The target is Immunity protein 43 domain-containing protein, from bacteria.

Target sequence: MLNGALYDRYYPDTQAVEAGYFPWYANPSRGRAHEKFPSGLVFITQDTEYDFDARGDLGFYYLVSEKFNNLVAQFGVSVVDASPIAICSRAGETIAGNRYHAAVFQDFSPETVANPRESQFVRGKFGGIARIRKLVVRDDFSSPLFKVTGMEGSSNTLICSEIFRDAAIESGVKGIEFLDASAADWPAVRPI

Starting minibinder: MRFPVSLIDDDGVVLATNALVGDTREEIEREYRAAQREAERFGAQVYATVEMADAFDRVLGRQ

This is the structural model for those sequences.
Amino acid sequence: MLNGALYDRYYPDTQAVEAGYFPWYANPSRGRAHEKFPSGLVFITQDTEYDFDARGDLGFYYLVSEKFNNLVAQFGVSVVDASPIAICSRAGETIAGNRYHAAVFQDFSPETVANPRESQFVRGKFGGIARIRKLVVRDDFSSPLFKVTGMEGSSNTLICSEIFRDAAIESGVKGIEFLDASAADWPAVRPI
Amino acid sequence: MRFPVSLIDDDGVVLATNALVGDTREEIEREYRAAQREAERFGAQVYATVEMADAFDRVLGRQ
């Protein structure tokens, strides 16, 4: 889980913090124009050090180290967008020893990925799959690392193959925990 | 404080995600209003998981 916020530049006073990058990362399949990360991204955090290879929140984006990016490249993972990012305190001090990128990974529709008989869905008023409550991946679907549309709002939205998992563990990737996707329980949402 | 949020339309489809981040109630309210403006642009509302929504309501005194 990320502990901080993205900004397109550092502003050391309260007003400047409010003026930063506010990334609503749109689902590309729903017609919003592609919106790339700006240059000069800064992640402002309360943490005093960063030594994770991958760390994310509810599936919007991940902060990834060079080690994790090498695995992404090794497996030919589709990356929607990525940008170098500085990790700083509110006082403007760079706190990370690693070089990081903010990255967004390719998502697929639930119809492409989910076993329809074993998965559980929330359906929209027009009958389409709007969200996933329980995911069982189809036997005939394979991808090393990806997202599924409709899993946003859950801390476990990034999905990988067993081969990718094993390579990440062997490489000593830190900051993520691997869970069986079929055992995951995706939380309900309500308006605020 | 950090509240992950989603923009979800009337069909229940997740259109976008972000987080509301701040150290004070006032900072969180400001981020929430910005999120509401973005949701309006897409004909959507701002959602959170039930757990996060309950925490959000407590911070804003909406219980």
């Amino acid at each position: 889980m990320l502990n901080g916020a993205l900004y397109d530049r550092y502003y050391p006073d309260t007003q400047a913090v409010e003026a930063g990058y506010f990334p609503w990362y749109a689902n590309p399949s729903r017609g919003r124009a592609h919106e790339k990360f700006p240059s000069g991204l800064v992640f402002i955090t309360q943490d005093t050090e960063y030594d994770f290879d991958a760390r994310g929140d509810l599936g919007f984006y991940y902060l990834v180290s060079e080690k994790f990016n090498n695995l992404v490249a090794q497996f030919g993972v589709s990356v929607v967008d990525a940008s170098p990012i500085a990790i700083c305190s509110r006082a403007g001090e760079t706190i990370a020893g690693n070089r990081y990128h903010a990255a967004v990974f390719q998502d697929f529709s639930p119809e492409t990925v989910a076993n329809p008989r074993e998965s559980q869905f929330v359906r929209g008023k027009f009958g389409g799959i709007a969200r996933i409550r329980k995911l069982v991946v189809r036997d005939d679907f394979s991808s090393p690392l990806f997202k599924v549309t409709g899993m946003e709002g859950s801390s476990n939205t990034l999905i990988c193959s067993e081969i990718f998992r094993d390579a990440a563990i062997e490489s000593g990737v830190k900051g993520i925990e691997f869970l069986d996707a079929s055992a995951a329980d995706w939380p309900a949402v309500r308006p605020i | 404080m950090r509240f992950p949020v989603s923009l979800i339309d009337d069909d229940g489809v997740v259109l976008a995600t972000n987080a509301l981040v701040g150290d004070t109630r006032e900072e969180i309210e400001r981020e929430y209003r910005a999120a509401q403006r973005e949701a309006e642009r897409f004909g959507a509302q701002v959602y959170a998981t039930v757990e996060m929504a309950d925490a959000f309501d407590r911070v804003l005194g909406r219980q």

All structures and outcomes here are computed predictions, and none comes from an experiment.

## Mutant 1: L20E, A35I

In the starting binder, Leu20 on strand 2 grazes target Ile192, and Ala35 on helix 1 rests against target Trp24. Predicted binding is sharply reduced, so the start remains the working design. The mutant cannot be placed reliably. Charge near a hydrophobic residue or crowding at Trp24 could be responsible.

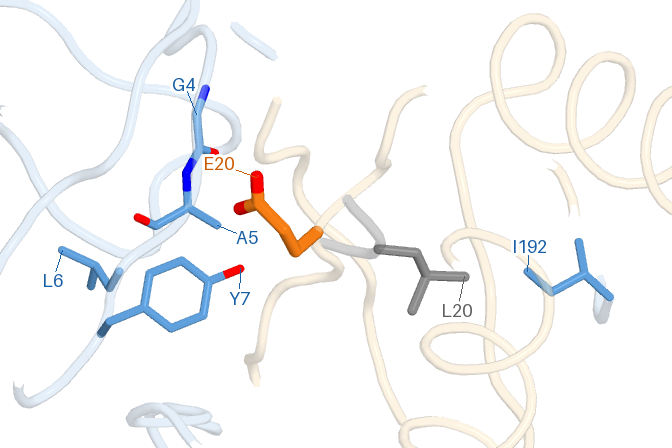
L20E, overlaid on the earlier pose, with the old side chain gray, the new one orange, and target residues including Leu6 and Ile192 blue. In every panel, a dashed line is a polar contact in that particular model; only those that persist from model to model count as bonds in the text.

## Mutant 2: R2N, N18E

Arg2 on binder strand 1 forms a salt bridge with target Asp57 and hydrogen-bonds to the target's Leu2 backbone. Asn18 on strand 2 contacts target Trp24. The predicted effect is negative, and both mutations are dropped. No dependable complex emerges, possibly because asparagine cannot sustain the salt bridge or glutamate suits the aromatic surface poorly.

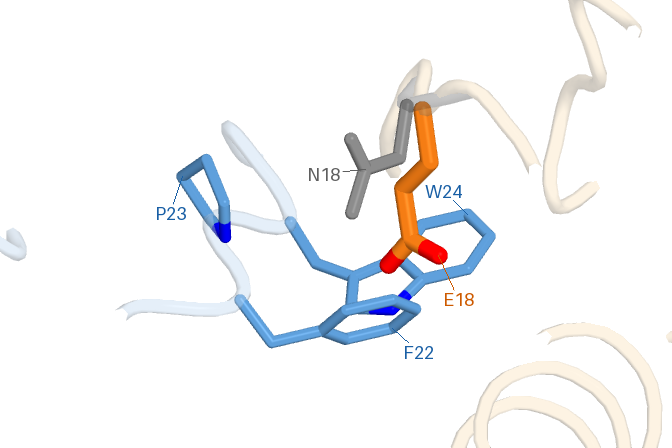
N18E, overlaid on the earlier pose, with target Phe22, Pro23 and Trp24.

## Mutant 3: V46I, A53H

Binder Val46 on strand 3 and Ala53 on helix 2 contact target Ile192 and Arg190 respectively, through packing and backbone hydrogen bonds. Predicted affinity is much lower, and neither mutation is kept. The binder's placement becomes uncertain; larger side chains may disturb its pairing with the target's C-terminal strand.

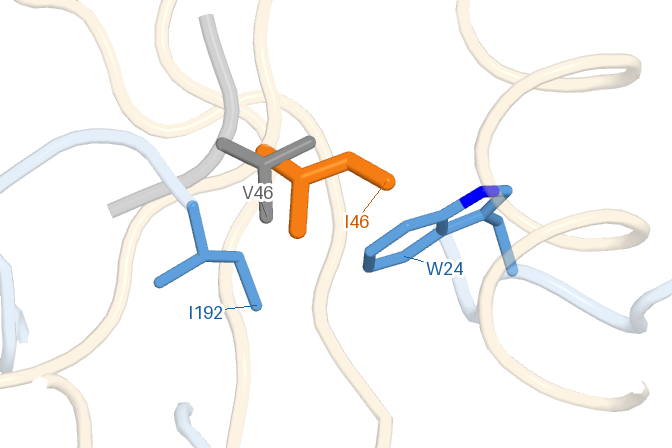
V46I with target Trp24 and Ile192.

## Mutant 4: P4A, A53Q

Pro4 on binder strand 1 lies against target Leu58, and binder Ala53 against target Arg190. The pair is predicted to be very harmful and is discarded. Without a trustworthy structure, lost proline rigidity and added bulk at position 53 both remain plausible causes.

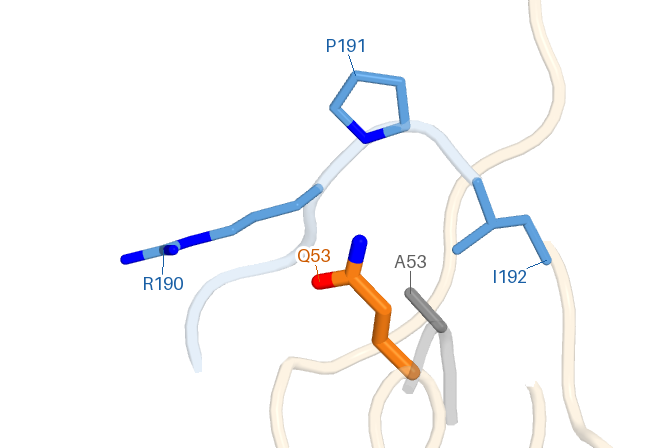
A53Q with target Arg190, Pro191 and Ile192.

## Mutant 5: T17S, F42R

Binder Thr17 on strand 2 touches target Glu152, while Phe42 on helix 1 touches target Arg32. Predicted binding is improved, and this becomes the working design. Ser17 now sits against target Leu58 and Phe60, while Arg42 only brushes target Trp24 and Glu35. The smaller serine may let the strand settle closer, although either mutation could supply the gain.

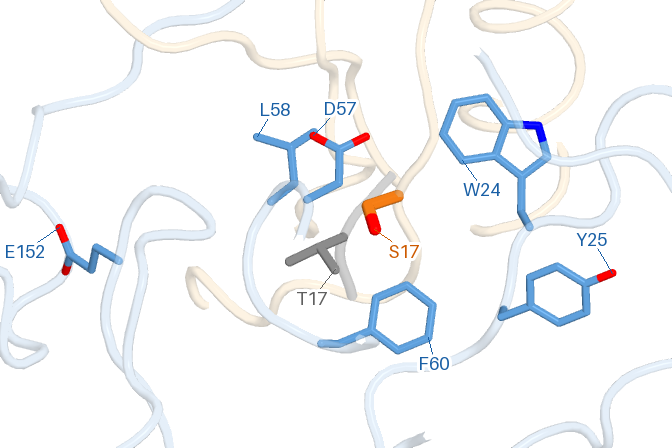
T17S with target Asp57, Leu58, Phe60 and Glu152.

## Mutant 6: A53I

Binder Ala53, whose backbone hydrogen-bonds to target Arg190, changes alone. Predicted affinity is lower, so alanine stays. Isoleucine reaches target Arg190 and Ile192, but the hydrogen bond disappears, as do the salt bridges from binder Asp54 and Asp57 to Arg190. Extra bulk probably displaces the arginine, which would also fit the histidine and glutamine results.

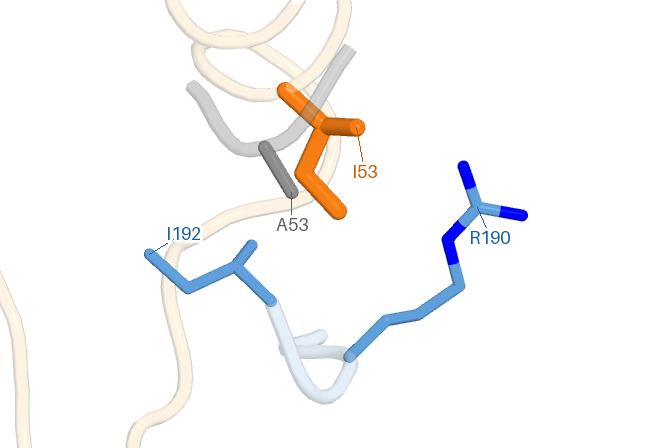
A53I with target Arg190 and Ile192.

## Mutant 7: R2Y, E31S, T49P

Binder Arg2 engages target Leu2, Asn3, Gly4 and Asp57. Glu31 on helix 1 skims several target residues, including Phe22, and Thr49 on strand 3 meets target Pro187. The predicted effect is positive, and all three mutations join the working design.

Tyr2 lies against target Gly4, Ala5 and Gln46, Pro49 meets target Leu58, and Ser31 has only faint contact with Phe22. Packing by the two rings may outweigh the arginine's lost salt bridge and hydrogen bonds, but the individual contributions are unresolved.

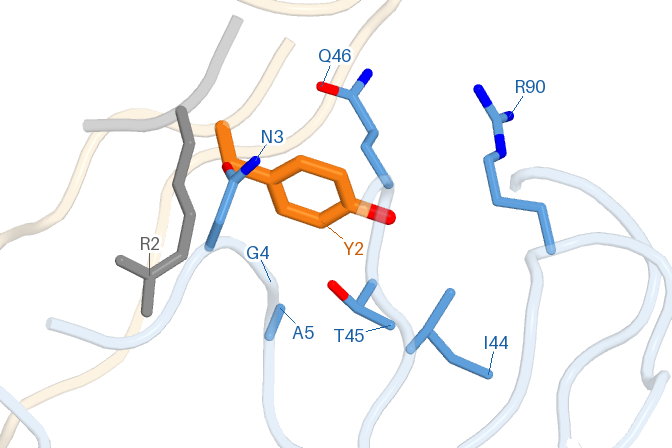
R2Y with target Asn3, Gly4, Ala5 and Gln46.

## Mutant 8: D23S, A53M

Asp23, in a binder loop, forms a salt bridge with target Arg90, and binder Ala53 adjoins target Arg190. Predicted binding is greatly reduced, and the working design stands. Ser23 offers Arg90 a hydrogen bond but no charge. Met53 touches target Arg190 and Ile192 while both salt bridges to Arg190 vanish, as with isoleucine. Losing charge pairing at two sites likely explains the drop.

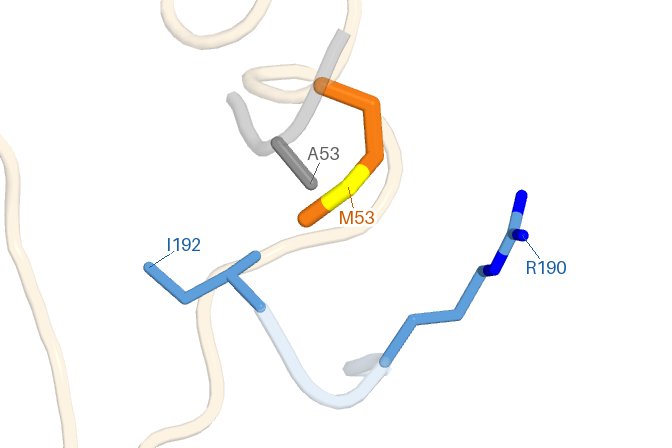
A53M with target Arg190 and Ile192.

## Mutant 9: V21R, E27A, R37K

Val21 on binder strand 2 contacts target Val17. On helix 1, Glu27 grazes that same valine and Arg37 has no consistent partner. The combination is predicted to be strongly harmful and is set aside. Arg21 makes only glancing contacts, and Ala27 and Lys37 make no lasting ones. The binder shifts and its Tyr2 loses its packing, perhaps because a long, charged arginine cannot replace a compact hydrophobic contact.

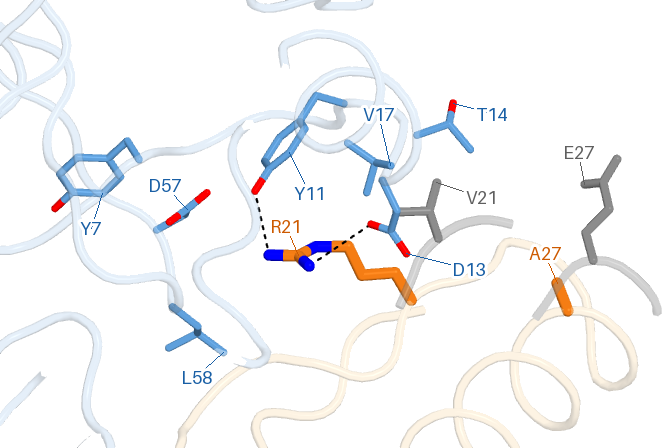
V21R and E27A with target Tyr11, Val17, Asp57 and Leu58.

## Mutant 10: L7M, G12Y, L15N

Leu7 on binder strand 1 rests on target Trp24. Loop residue Gly12 lightly touches target Phe126, and Leu15 on strand 2 skims target Ala26, Asn27 and Ser29. Predicted affinity is far lower, and none is retained. No reliable binding arrangement is found, so contacts cannot explain the result. Replacing a flexible glycine or a hydrophobic strand residue might unsettle the binder's fold.

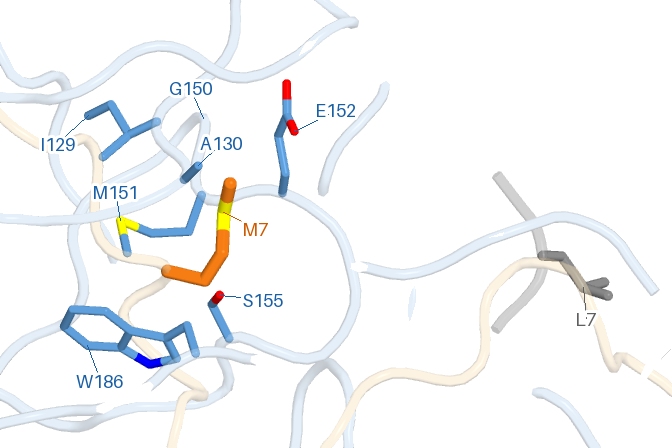
L7M, overlaid on the earlier pose, with target Ile129, Met151, Glu152 and Trp186.

## Mutant 11: P4D

Binder Pro4 sits against target Leu58. Replacing it is predicted to be helpful, and Asp4 enters the working design. It keeps the Leu58 contact and adds target Met1. Elsewhere, binder Leu7 and Ala16 gain target Phe22, and binder Leu15 gains target Trp24 as binder Asn18 loses it. Since Asp4 forms no salt bridge, the benefit may come from the sheet settling differently without proline.

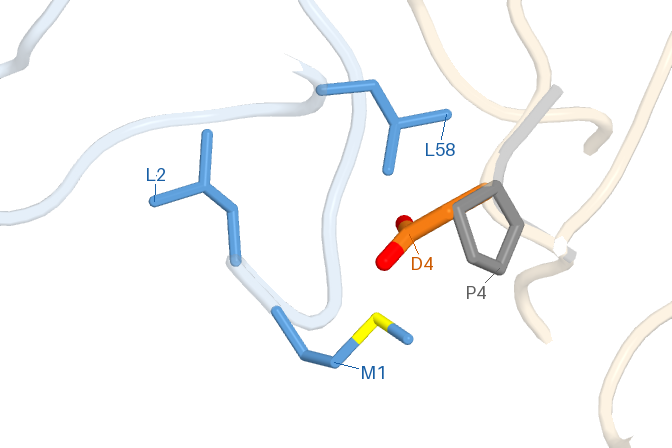
P4D with target Met1, Leu2 and Leu58.

## Mutant 12: Y47V

Tyr47 on binder strand 3 lies along target Val189, Arg190 and Pro191. Predicted binding is reduced, so tyrosine remains. Valine touches the same residues plus target Phe126, but distant contacts are lost, including that of binder Leu15 with target Trp24. The broad ring probably covers this strand better and helps orient the binder.

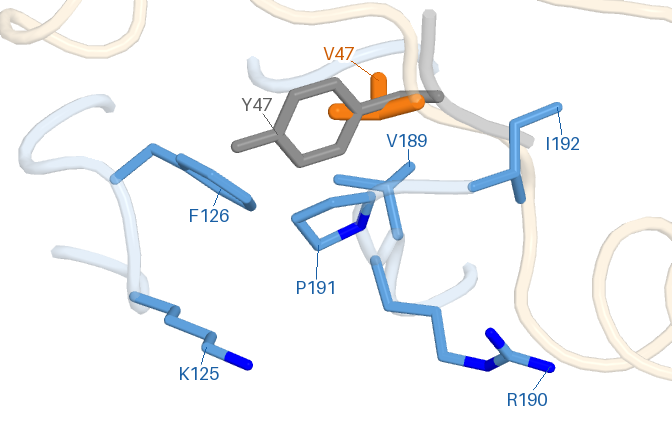
Y47V with target Phe126, Val189, Arg190 and Pro191.

## Mutant 13: D4N, A16Q, A34V

Binder Asp4 contacts target Met1 and Leu58, Ala16 on strand 2 contacts target Phe22, and Ala34 on helix 1 contacts target Glu18. The predicted effect is strongly negative, and all three are dropped. Asn4 keeps its partners and adds a hydrogen bond to the target's Leu2 backbone. Gln16 moves to target Trp24 and Val34 to target Val17, while binder Leu7 and Leu15 lose their aromatic partners. Enlarging the alanines may spoil a close fit.

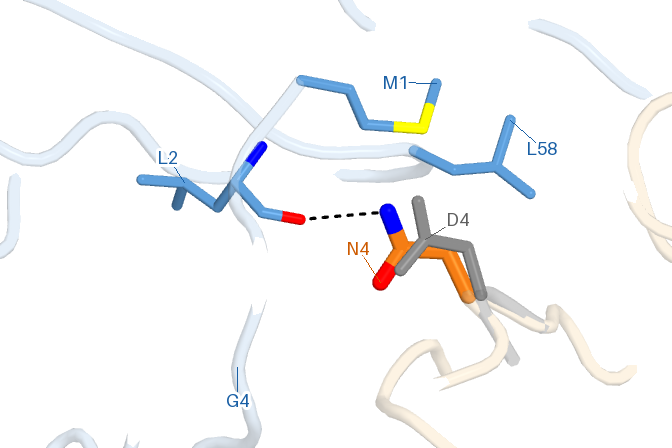
D4N with target Met1, Leu2, Gly4 and Leu58.

## Mutant 14: G12F, V46L

Binder Gly12 brushes target Phe126, Glu152 and Gly153, and binder Val46 pairs with target Ile192. Predicted affinity is lower, leaving the working design as it is. Phe12 reaches target Gly128, Ile129, Ala130 and Val189, and Leu46 preserves the pairing. However, binder Asp4 now lies close to target Asp57. That repulsion, or lost loop flexibility, may outweigh the added packing.

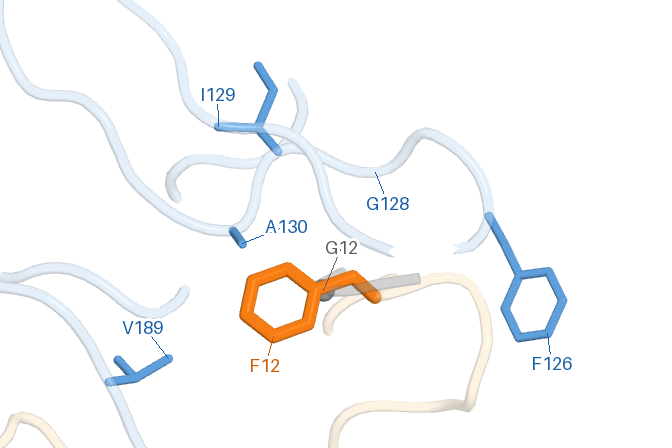
G12F with target Phe126, Gly128, Ile129, Ala130 and Val189.

## Mutant 15: S6F, S17V

Ser6 on binder strand 1 grazes target Leu58, while binder Ser17 rests against that leucine and hydrogen-bonds to target Asp57. Predicted binding is much reduced, and both serines stay. Phe6 meets target Leu58, Gly153 and Val189, and Val17 meets target Leu58 and Phe60 without the hydrogen bond. The binder shifts, pulling its Val5 and Leu7 off target Phe22. Crowding around Leu58 and the missing hydroxyl are both plausible causes.

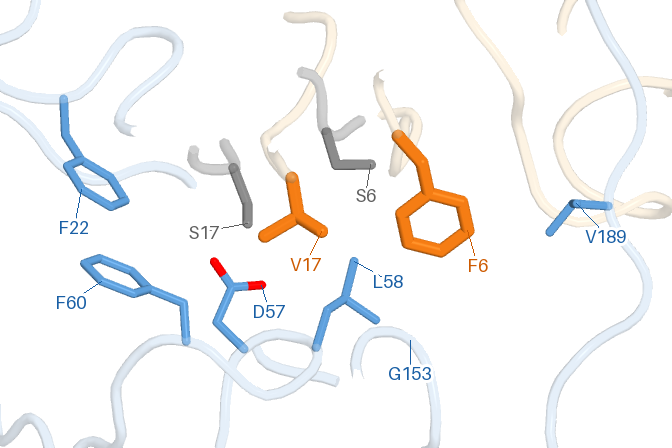
S17V and S6F with target Phe22, Asp57, Leu58 and Phe60.

## The final design and what the target wants

Mutant 11 is the best overall, with predicted binding greatly improved over the start. It carries R2Y, P4D, T17S, E31S, F42R and T49P.

Final sequence: MYFDVSLIDDDGVVLASNALVGDTREEIERSYRAAQREAERRGAQVYAPVEMADAFDRVLGRQ

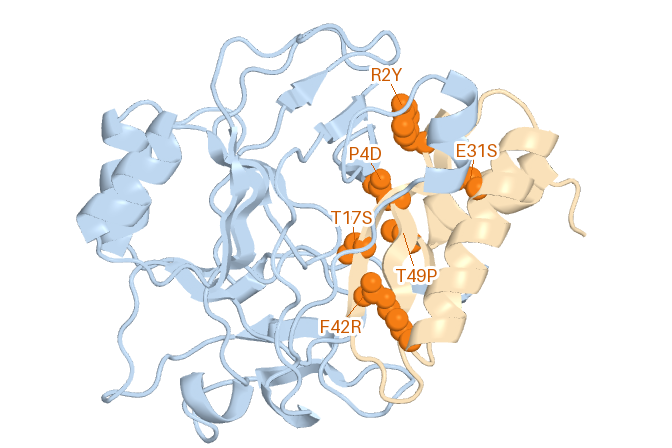
The final complex, with the target pale blue, the binder pale orange, and side chains that differ from the start as orange spheres.

The predictions favor a binder that pairs with the target's C-terminal segment, through backbone hydrogen bonds from binder Val46, Ala48 and Val50 to target Ile192, Arg190 and Ala188. Alongside, they prefer a broad tyrosine to valine at binder position 47 and a small alanine at 53, apparently leaving room for binder Asp54 and Asp57 to reach target Arg190.

Target Phe22 and Trp24 are met by aliphatic side chains at binder positions 5, 7, 15, 16 and 35. Near the target's N-terminus and Leu58, aspartate is favored over proline at binder position 4. Binder Tyr2 and Pro49 add ring packing, Ser17 offers a small hydrogen-bonding group, and Asp23 pairs with target Arg90, though support for these comes only from combined mutations.

The predictions argue most consistently against bulk at binder position 53. More tentatively, they disfavor charge at binder positions 20 and 21 and larger side chains at 6, 12, 16 and 46. Extra contacts tend not to help when they displace existing salt bridges or aromatic packing.